Fitting a minibinder to an FMN-binding protein

The surface our binder covers belongs to an FMN-binding protein from Gammaproteobacteria. It is a patchwork of loop, strand and helix, where a tryptophan and a leucine offer nonpolar surface alongside positively charged arginines. The binder is a small helical protein of 67 residues.

Target sequence: MRLMRMRIISISVWLMVSTSVFAGANSLSDTVYEDPDGFVAAAFAGSPPAPKALWIDAELRAALHSVLGHPPTGLRMRYWGQDGRTVWVLDEIGKHRPITSGVVIDHGAIEDIRVLVFRESRGWEIRHAFFTRQFRDARLTSTGQLTQPIDGITGATLSVRAMQRIAKAALLLHERSDEGSLTLANSR

Starting binder: MEEKEEYQKYSARELEREIKEGGDFFSELYSQFDGDEEKFFEFLKNFFGDEEIAREMFEIFKRLFLQ

A model of the two together, with the target as the first chain:
């Protein structure tokens, strides 16, 4: 009982002083649901390839502008690619701040999409499987649309739209990556 | 109206970072032109669709990889 008596005294004082309620004052900080490096590694069964870069030429820039509704900000995009599979970590503004999501694409179709970092006080519902599973098997049409309808979430319209833009951009980037081009070249 | 690609403004430091980190791509392309700087610059102009960006990228590339 010595350990329990000491622990009760210390714990009571610590729990009362460390009322975690005040730590909640940082609830406006970014919420990391999943580490991006961990997401990438899982997509390749724990053995991801070295990262690659896709340089954005004028044609790809115009196509990204069309699917995003705004110009892309970078000159190149980092990705991981192997055997017709690519992984992208992309940012899109929901209401005011970026939503960071990971997308796994296999042979031109979305295999998985997850919210990795969320930076707003509303719209977090987009992280749940009931929403994200709707993107599975989606492809990009010739007109830059997803091949599947995405049901929205009441109160999260801007976050839903951001995820749709992320999905479309990732599919377009996959098509222009070595993995998308290699698949086409091998079929010839 | 073909230059309606939205021109992104980049600082010299941003362009230098991009070349340092991704310049292997351009080094491989440059070798395919057998060191023909004029042909390589024409490629960059078409690639970026913006002569100002292409010129700055080319000058940085020459400084970091060719000199």

Every structure and outcome here is a prediction from a structural model, plausible but untested by experiment.

At the start, binder residues F25, F26, F47 and M57 gather around target W55, while binder E18 and E21 form salt bridges with target R76. Each round mutates the working design, meaning the best binder so far, and is judged against it. Mutation positions always refer to the binder.

What happens in round 1, with Q to N at position 8 and F to G at position 26?

Prediction: The variant ranks worse. Binder Q8, in helix 1, only grazes target T73, whereas binder F26, in helix 2, rests against target W55. The mutant cannot be placed reliably on the target. Glycine removes the ring and tends to loosen a helix, making it the likelier cause, though the two mutations are not tested separately.

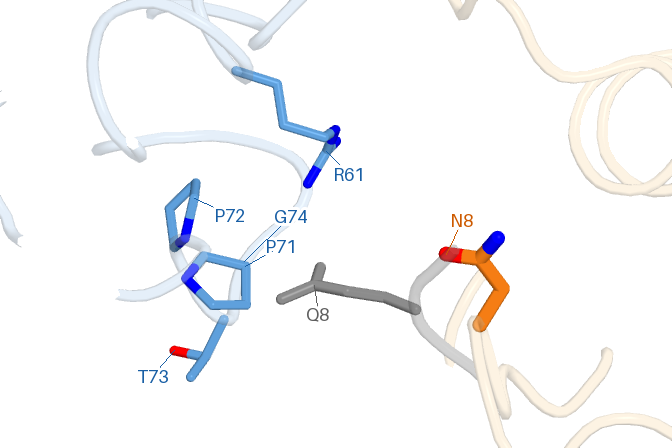
Q to N at position 8 near target R61, P71, P72, T73 and G74, with the old side chain gray, the new one orange and target residues blue. In every panel, a dashed line is a polar contact in that particular model; some don't hold up in repeat predictions, and the text doesn't count them.

How does round 2 fare, with F to R at position 25 and F to P at position 47?

Prediction: This pair is expected to reduce affinity. Both phenylalanines touch target W55. Binder F47, in helix 3, also lies along target I56 and D57, and its backbone hydrogen-bonds to that of target A58. No dependable binding arrangement emerges afterward. Arginine puts charge into a nonpolar contact, and proline may distort the backbone that makes the hydrogen bond.

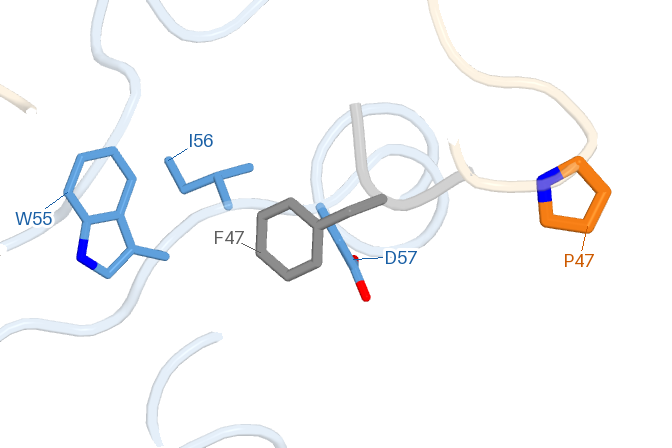
F to P at position 47, with target W55, I56 and D57.

What of F to L at position 26 and N to A at position 46, in round 3?

Prediction: The calculation disfavors them. Before mutation, binder F26 meets target W55, and binder N46, in helix 3, brushes target A58. Afterward the binder's placement is uncertain. Leucine is still hydrophobic, so position 26 may need the broad, flat shape of a ring, a reading that also fits the glycine result.

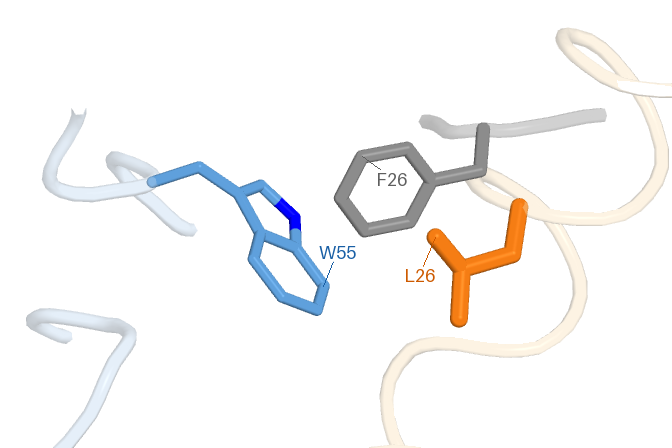
F to L at position 26, beside target W55.

Round 4 brings E to D at position 6 and M to R at position 57. Which way does it go?

Prediction: Computed affinity falls. Binder E6 has only a glancing contact with target R61, but binder M57, in helix 4, lies against both target W55 and L75. The model finds no convincing fit for the variant. Burying arginine's charge between those nonpolar side chains would plausibly be costly.

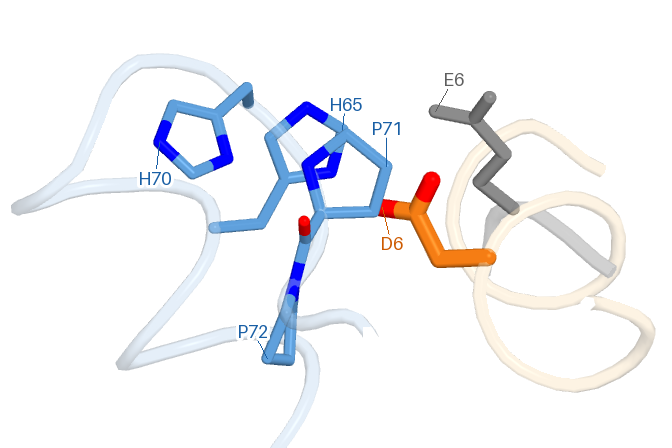
E to D at position 6, with target H65, H70, P71 and P72.

What do you expect from round 5, E to Q at position 5 with F to R at position 25?

Prediction: It ranks worse, so the starting sequence remains the working design. Binder E5 leans on target A62 and binder F25 on target W55, but their replacements cannot be located with confidence. Arginine at position 25 has now been disfavored with two different companions, which suggests that it is a poor substitute for the ring.

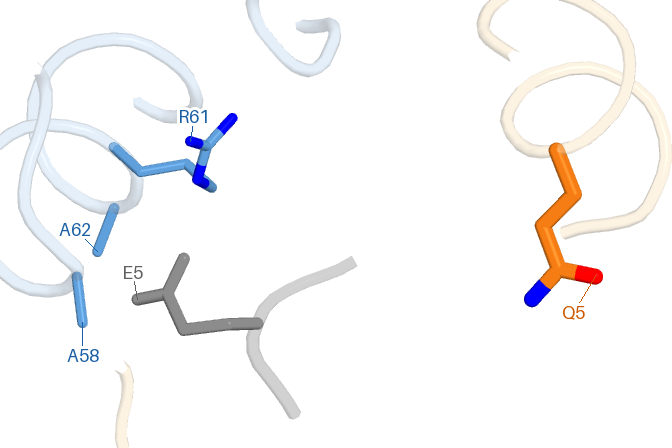
E to Q at position 5, near target A58, R61 and A62.

And round 6, with E to Q at position 6 and I to F at position 53?

Prediction: These mutations are expected to enhance affinity greatly. The binder shifts on the target, and its Q6 settles against target R61, which the glutamate hardly reached. In helix 4, binder I53 had no lasting contact, whereas F53 reaches target L75. The larger ring probably covers nonpolar surface that isoleucine could not, though either mutation may contribute. Both enter the working design.

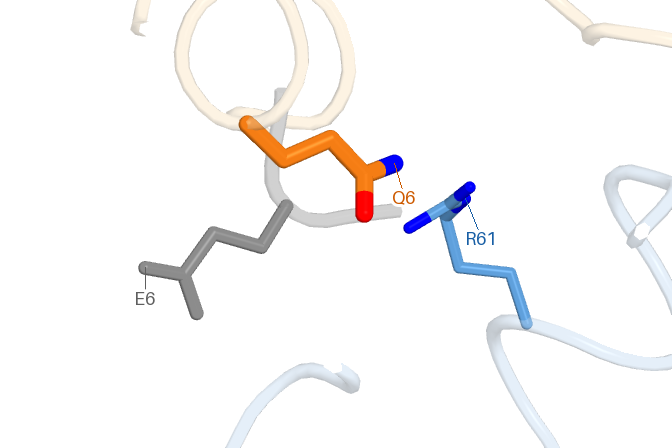
E to Q at position 6, beside target R61.

Where does round 7 lead, with E to I at position 18 and F to Y at position 48?

Prediction: Modelled affinity falls sharply. In the working design, binder E18 touches target L75 and forms a salt bridge with target R76, while binder F48 skims target I56 and A58. The variant has no well-defined position. Isoleucine cannot pair with arginine's charge, and tyrosine adds a hydroxyl that may be awkward to accommodate.

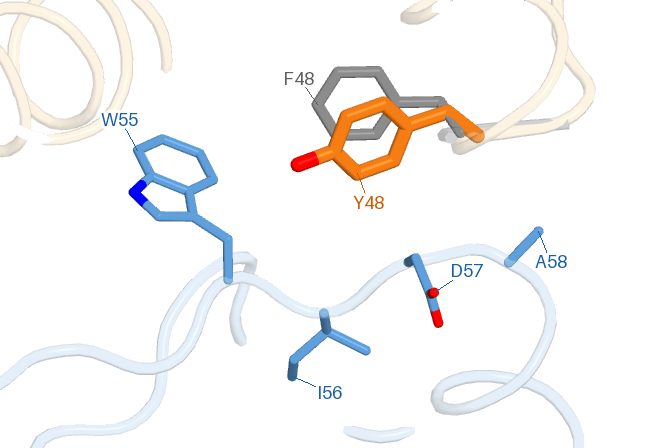
F to Y at position 48, with target W55, I56, D57 and A58.

What follows from Y to W at position 7 and F to K at position 47, in round 8?

Prediction: The pair is strongly disfavored by the calculation. Binder Y7, in helix 1, hydrogen-bonds to target R61 and rests on both it and target L75. Binder F47 spans target W55 through A58. The new contacts cannot be read reliably, but tryptophan is bulkier than tyrosine and lacks its hydroxyl, and flexible, charged lysine seems ill suited to replace a ring.

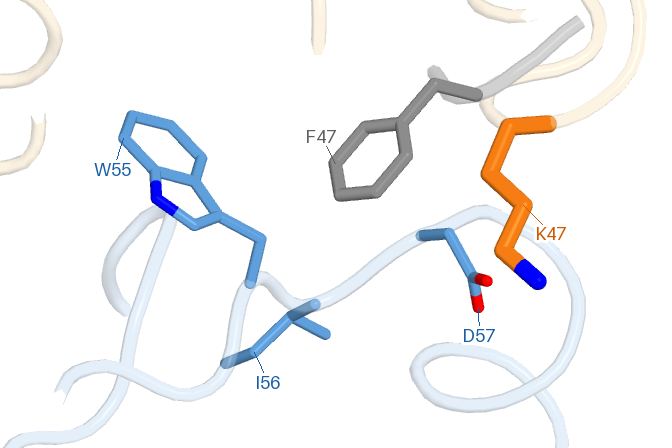
F to K at position 47, with target W55, I56 and D57.

How about round 9, with Y to F at position 7 and M to A at position 57?

Prediction: This variant ranks far worse. Binder F7 still touches target R61 and L75, but without the hydroxyl it loses the hydrogen bond. Binder A57 no longer reaches target W55 as methionine did. The binder moves, its Y10 gaining a hydrogen bond to the backbone of target L75 while its G22 backbone loses one to target W55. The new bond apparently cannot repay those losses.

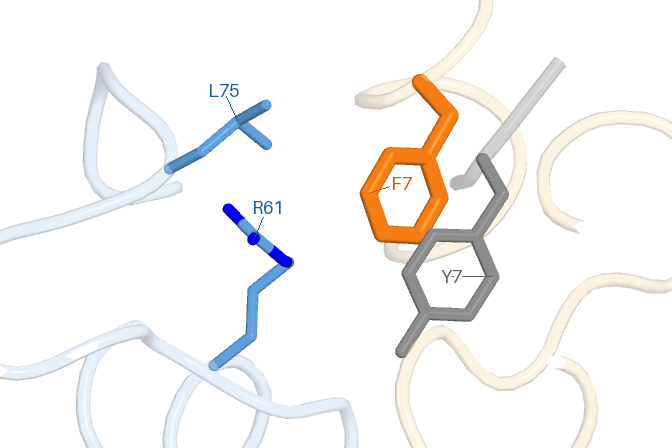
Y to F at position 7, beside target R61 and L75.

Round 10 pairs G to W at position 22 with F to V at position 48. What is your guess?

Prediction: Binding is predicted to diminish greatly. Binder G22, in helix 2, comes close enough for its backbone to hydrogen-bond to target W55, and binder F48 lightly touches target I56 and A58. No trustworthy complex results from the mutant. A tryptophan where there was no side chain could block that close approach, and valine may leave a gap beside helix 3.

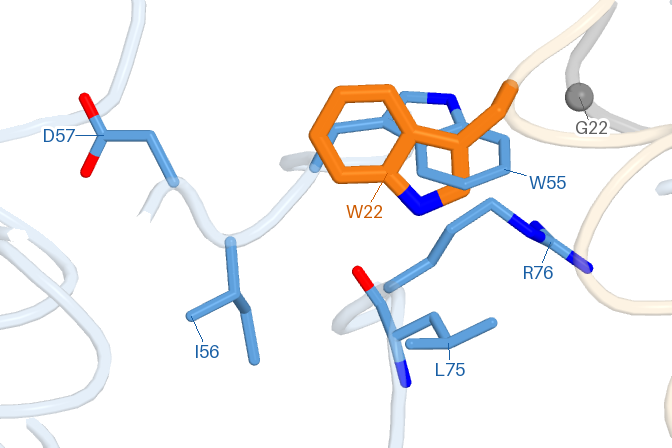
G to W at position 22, with target W55, I56, D57, L75 and R76.

What comes of Y to F at position 10 and F to Y at position 43, in round 11?

Prediction: Computed affinity rises. Binder Y10, in a loop, touched target L75 and hydrogen-bonded to the backbone of target T73. As the binder repositions, its F10 gives up that bond and lies against target G74 and L75. Closer nonpolar packing may outweigh the lost bond. Position 43, in helix 3, makes no stable target contact in either form, so its share is unknown. Both mutations are carried forward.

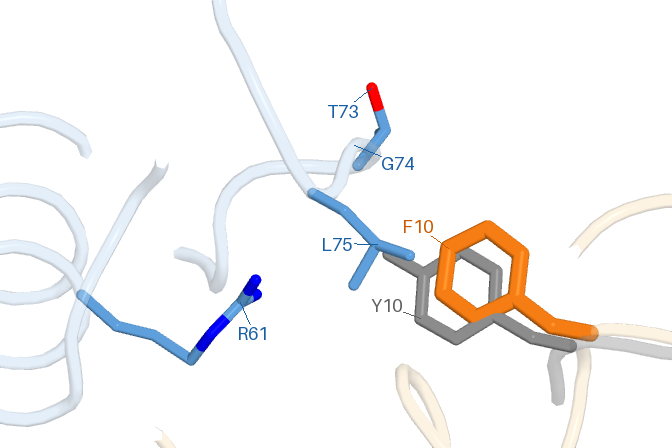
Y to F at position 10, with target R61, T73, G74 and L75.

What does round 12 give, with F to L at position 10 and F to V at position 53?

Prediction: These are expected to reduce affinity substantially. Both binder rings contact target L75, and F10 also covers target G74. With the smaller side chains, the model cannot settle on an arrangement. Reach and shape seem to matter here, consistent with isoleucine at position 53 making no lasting contact earlier.

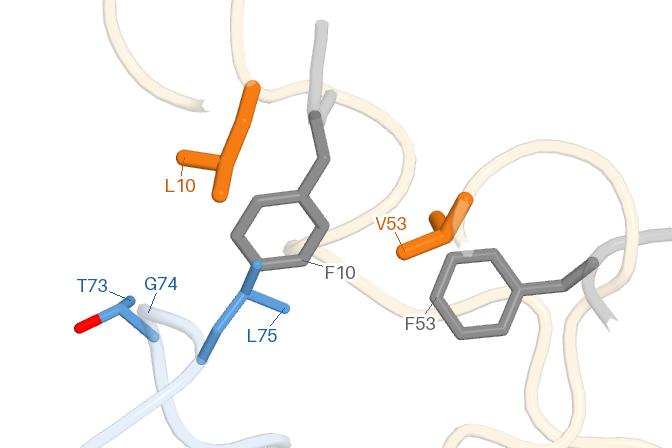
F to L at position 10 and F to V at position 53, with target T73, G74 and L75.

And F to L at position 25 with F to S at position 47, in round 13?

Prediction: The design ranks far worse. Both original rings press on target W55, and without them the binding geometry is unresolved. Small, polar serine is unlikely to cover the stretch that binder F47 does. Proline, lysine and serine there all accompany losses, although each comes with a second mutation.

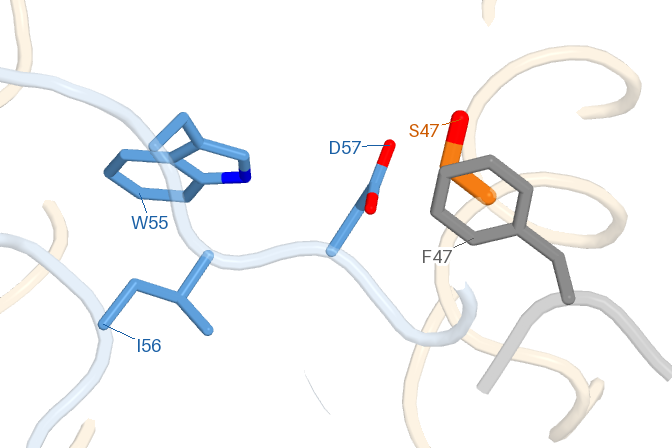
F to S at position 47, with target W55, I56 and D57.

How does round 14 turn out, with L to A at position 29 and Q to K at position 32?

Prediction: The pair is predicted to boost binding, and both join the working design. Neither helix 2 position holds a contact with the target, before or after. The binder shifts, however, and its F48 now meets target W55. Contacts at the mutated sites do not explain the gain, which may come indirectly from how the helices sit together.

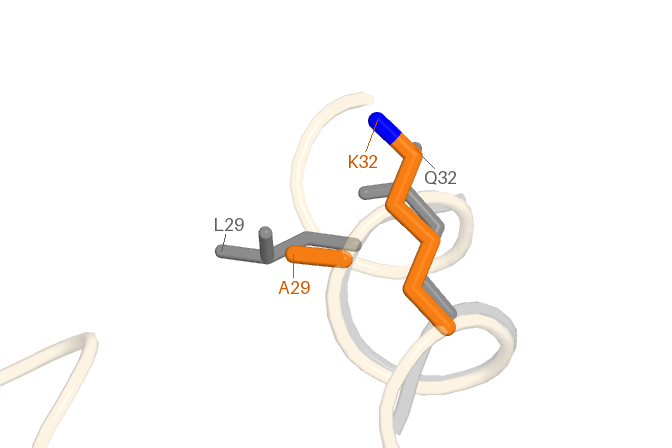
L to A at position 29 and Q to K at position 32, with no target residue near enough to draw.

What would you say for round 15, with G to A at position 23 and F to D at position 25?

Prediction: Modelled affinity falls steeply, and the working design stays as it is. Binder G23 brushed target W55, a contact that A23 does not keep. Binder D25 still touches that tryptophan, and in the shifted complex binder Q6 gains a hydrogen bond to target R61. Keeping a contact need not preserve its value: a carboxylate probably pays to shed water where a phenyl ring sits comfortably.

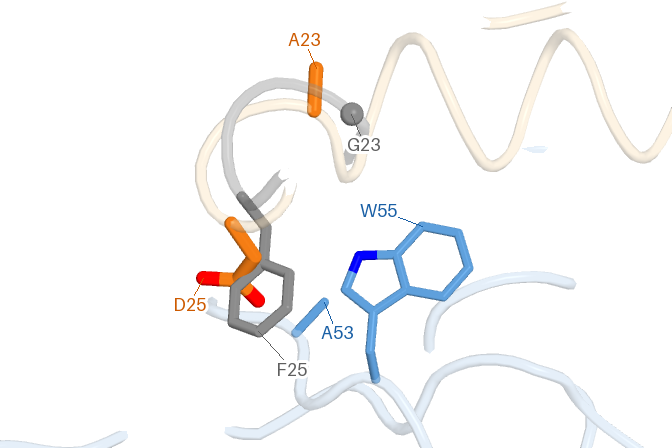
F to D at position 25 and G to A at position 23, with target A53 and W55.

The best design overall is the one from round 14, carrying Q6, F10, A29, K32, Y43 and F53. It ranks far better than the start, and its interface is predicted with confidence.

Final binder: MEEKEQYQKFSARELEREIKEGGDFFSEAYSKFDGDEEKFFEYLKNFFGDEEFAREMFEIFKRLFLQ

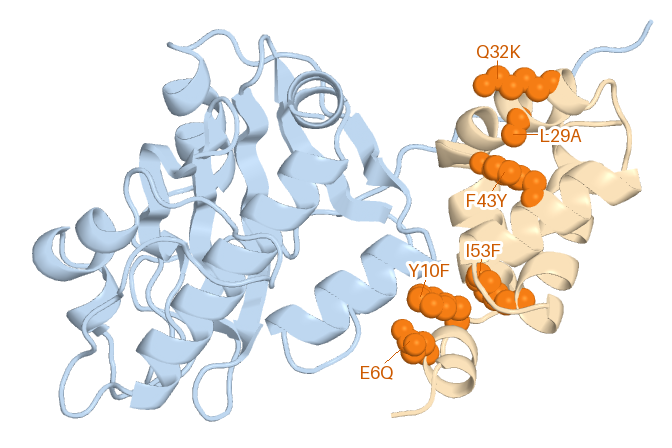
The whole final complex, with the target pale blue, the binder pale orange and side chains that differ from the start as orange spheres.

So what does this target want from a binder? The predictions favor a nonpolar, largely aromatic cradle for target W55, built from binder F25, F26, F47, F48 and M57. Backbone hydrogen bonds accompany it, from binder G22 to target W55 and between binder F47 and target A58. They also favor rings around target L75, supplied by binder Y7, F10 and F53.

Polar partners complete the modelled interface. Acidic binder E18 and E21 pair with target R76, binder Q6 rests on target R61 and P71, the hydroxyl-bearing binder Y7 hydrogen-bonds to target R61, and binder K9 bonds to the backbone of target T73.

Because the mutations come in pairs, lessons about single positions remain inferences. With that caution, the predictions favor keeping the rings full-sized, keeping charge out of the tryptophan's cradle, preserving the partners of both target arginines, and avoiding bulk at binder position 22.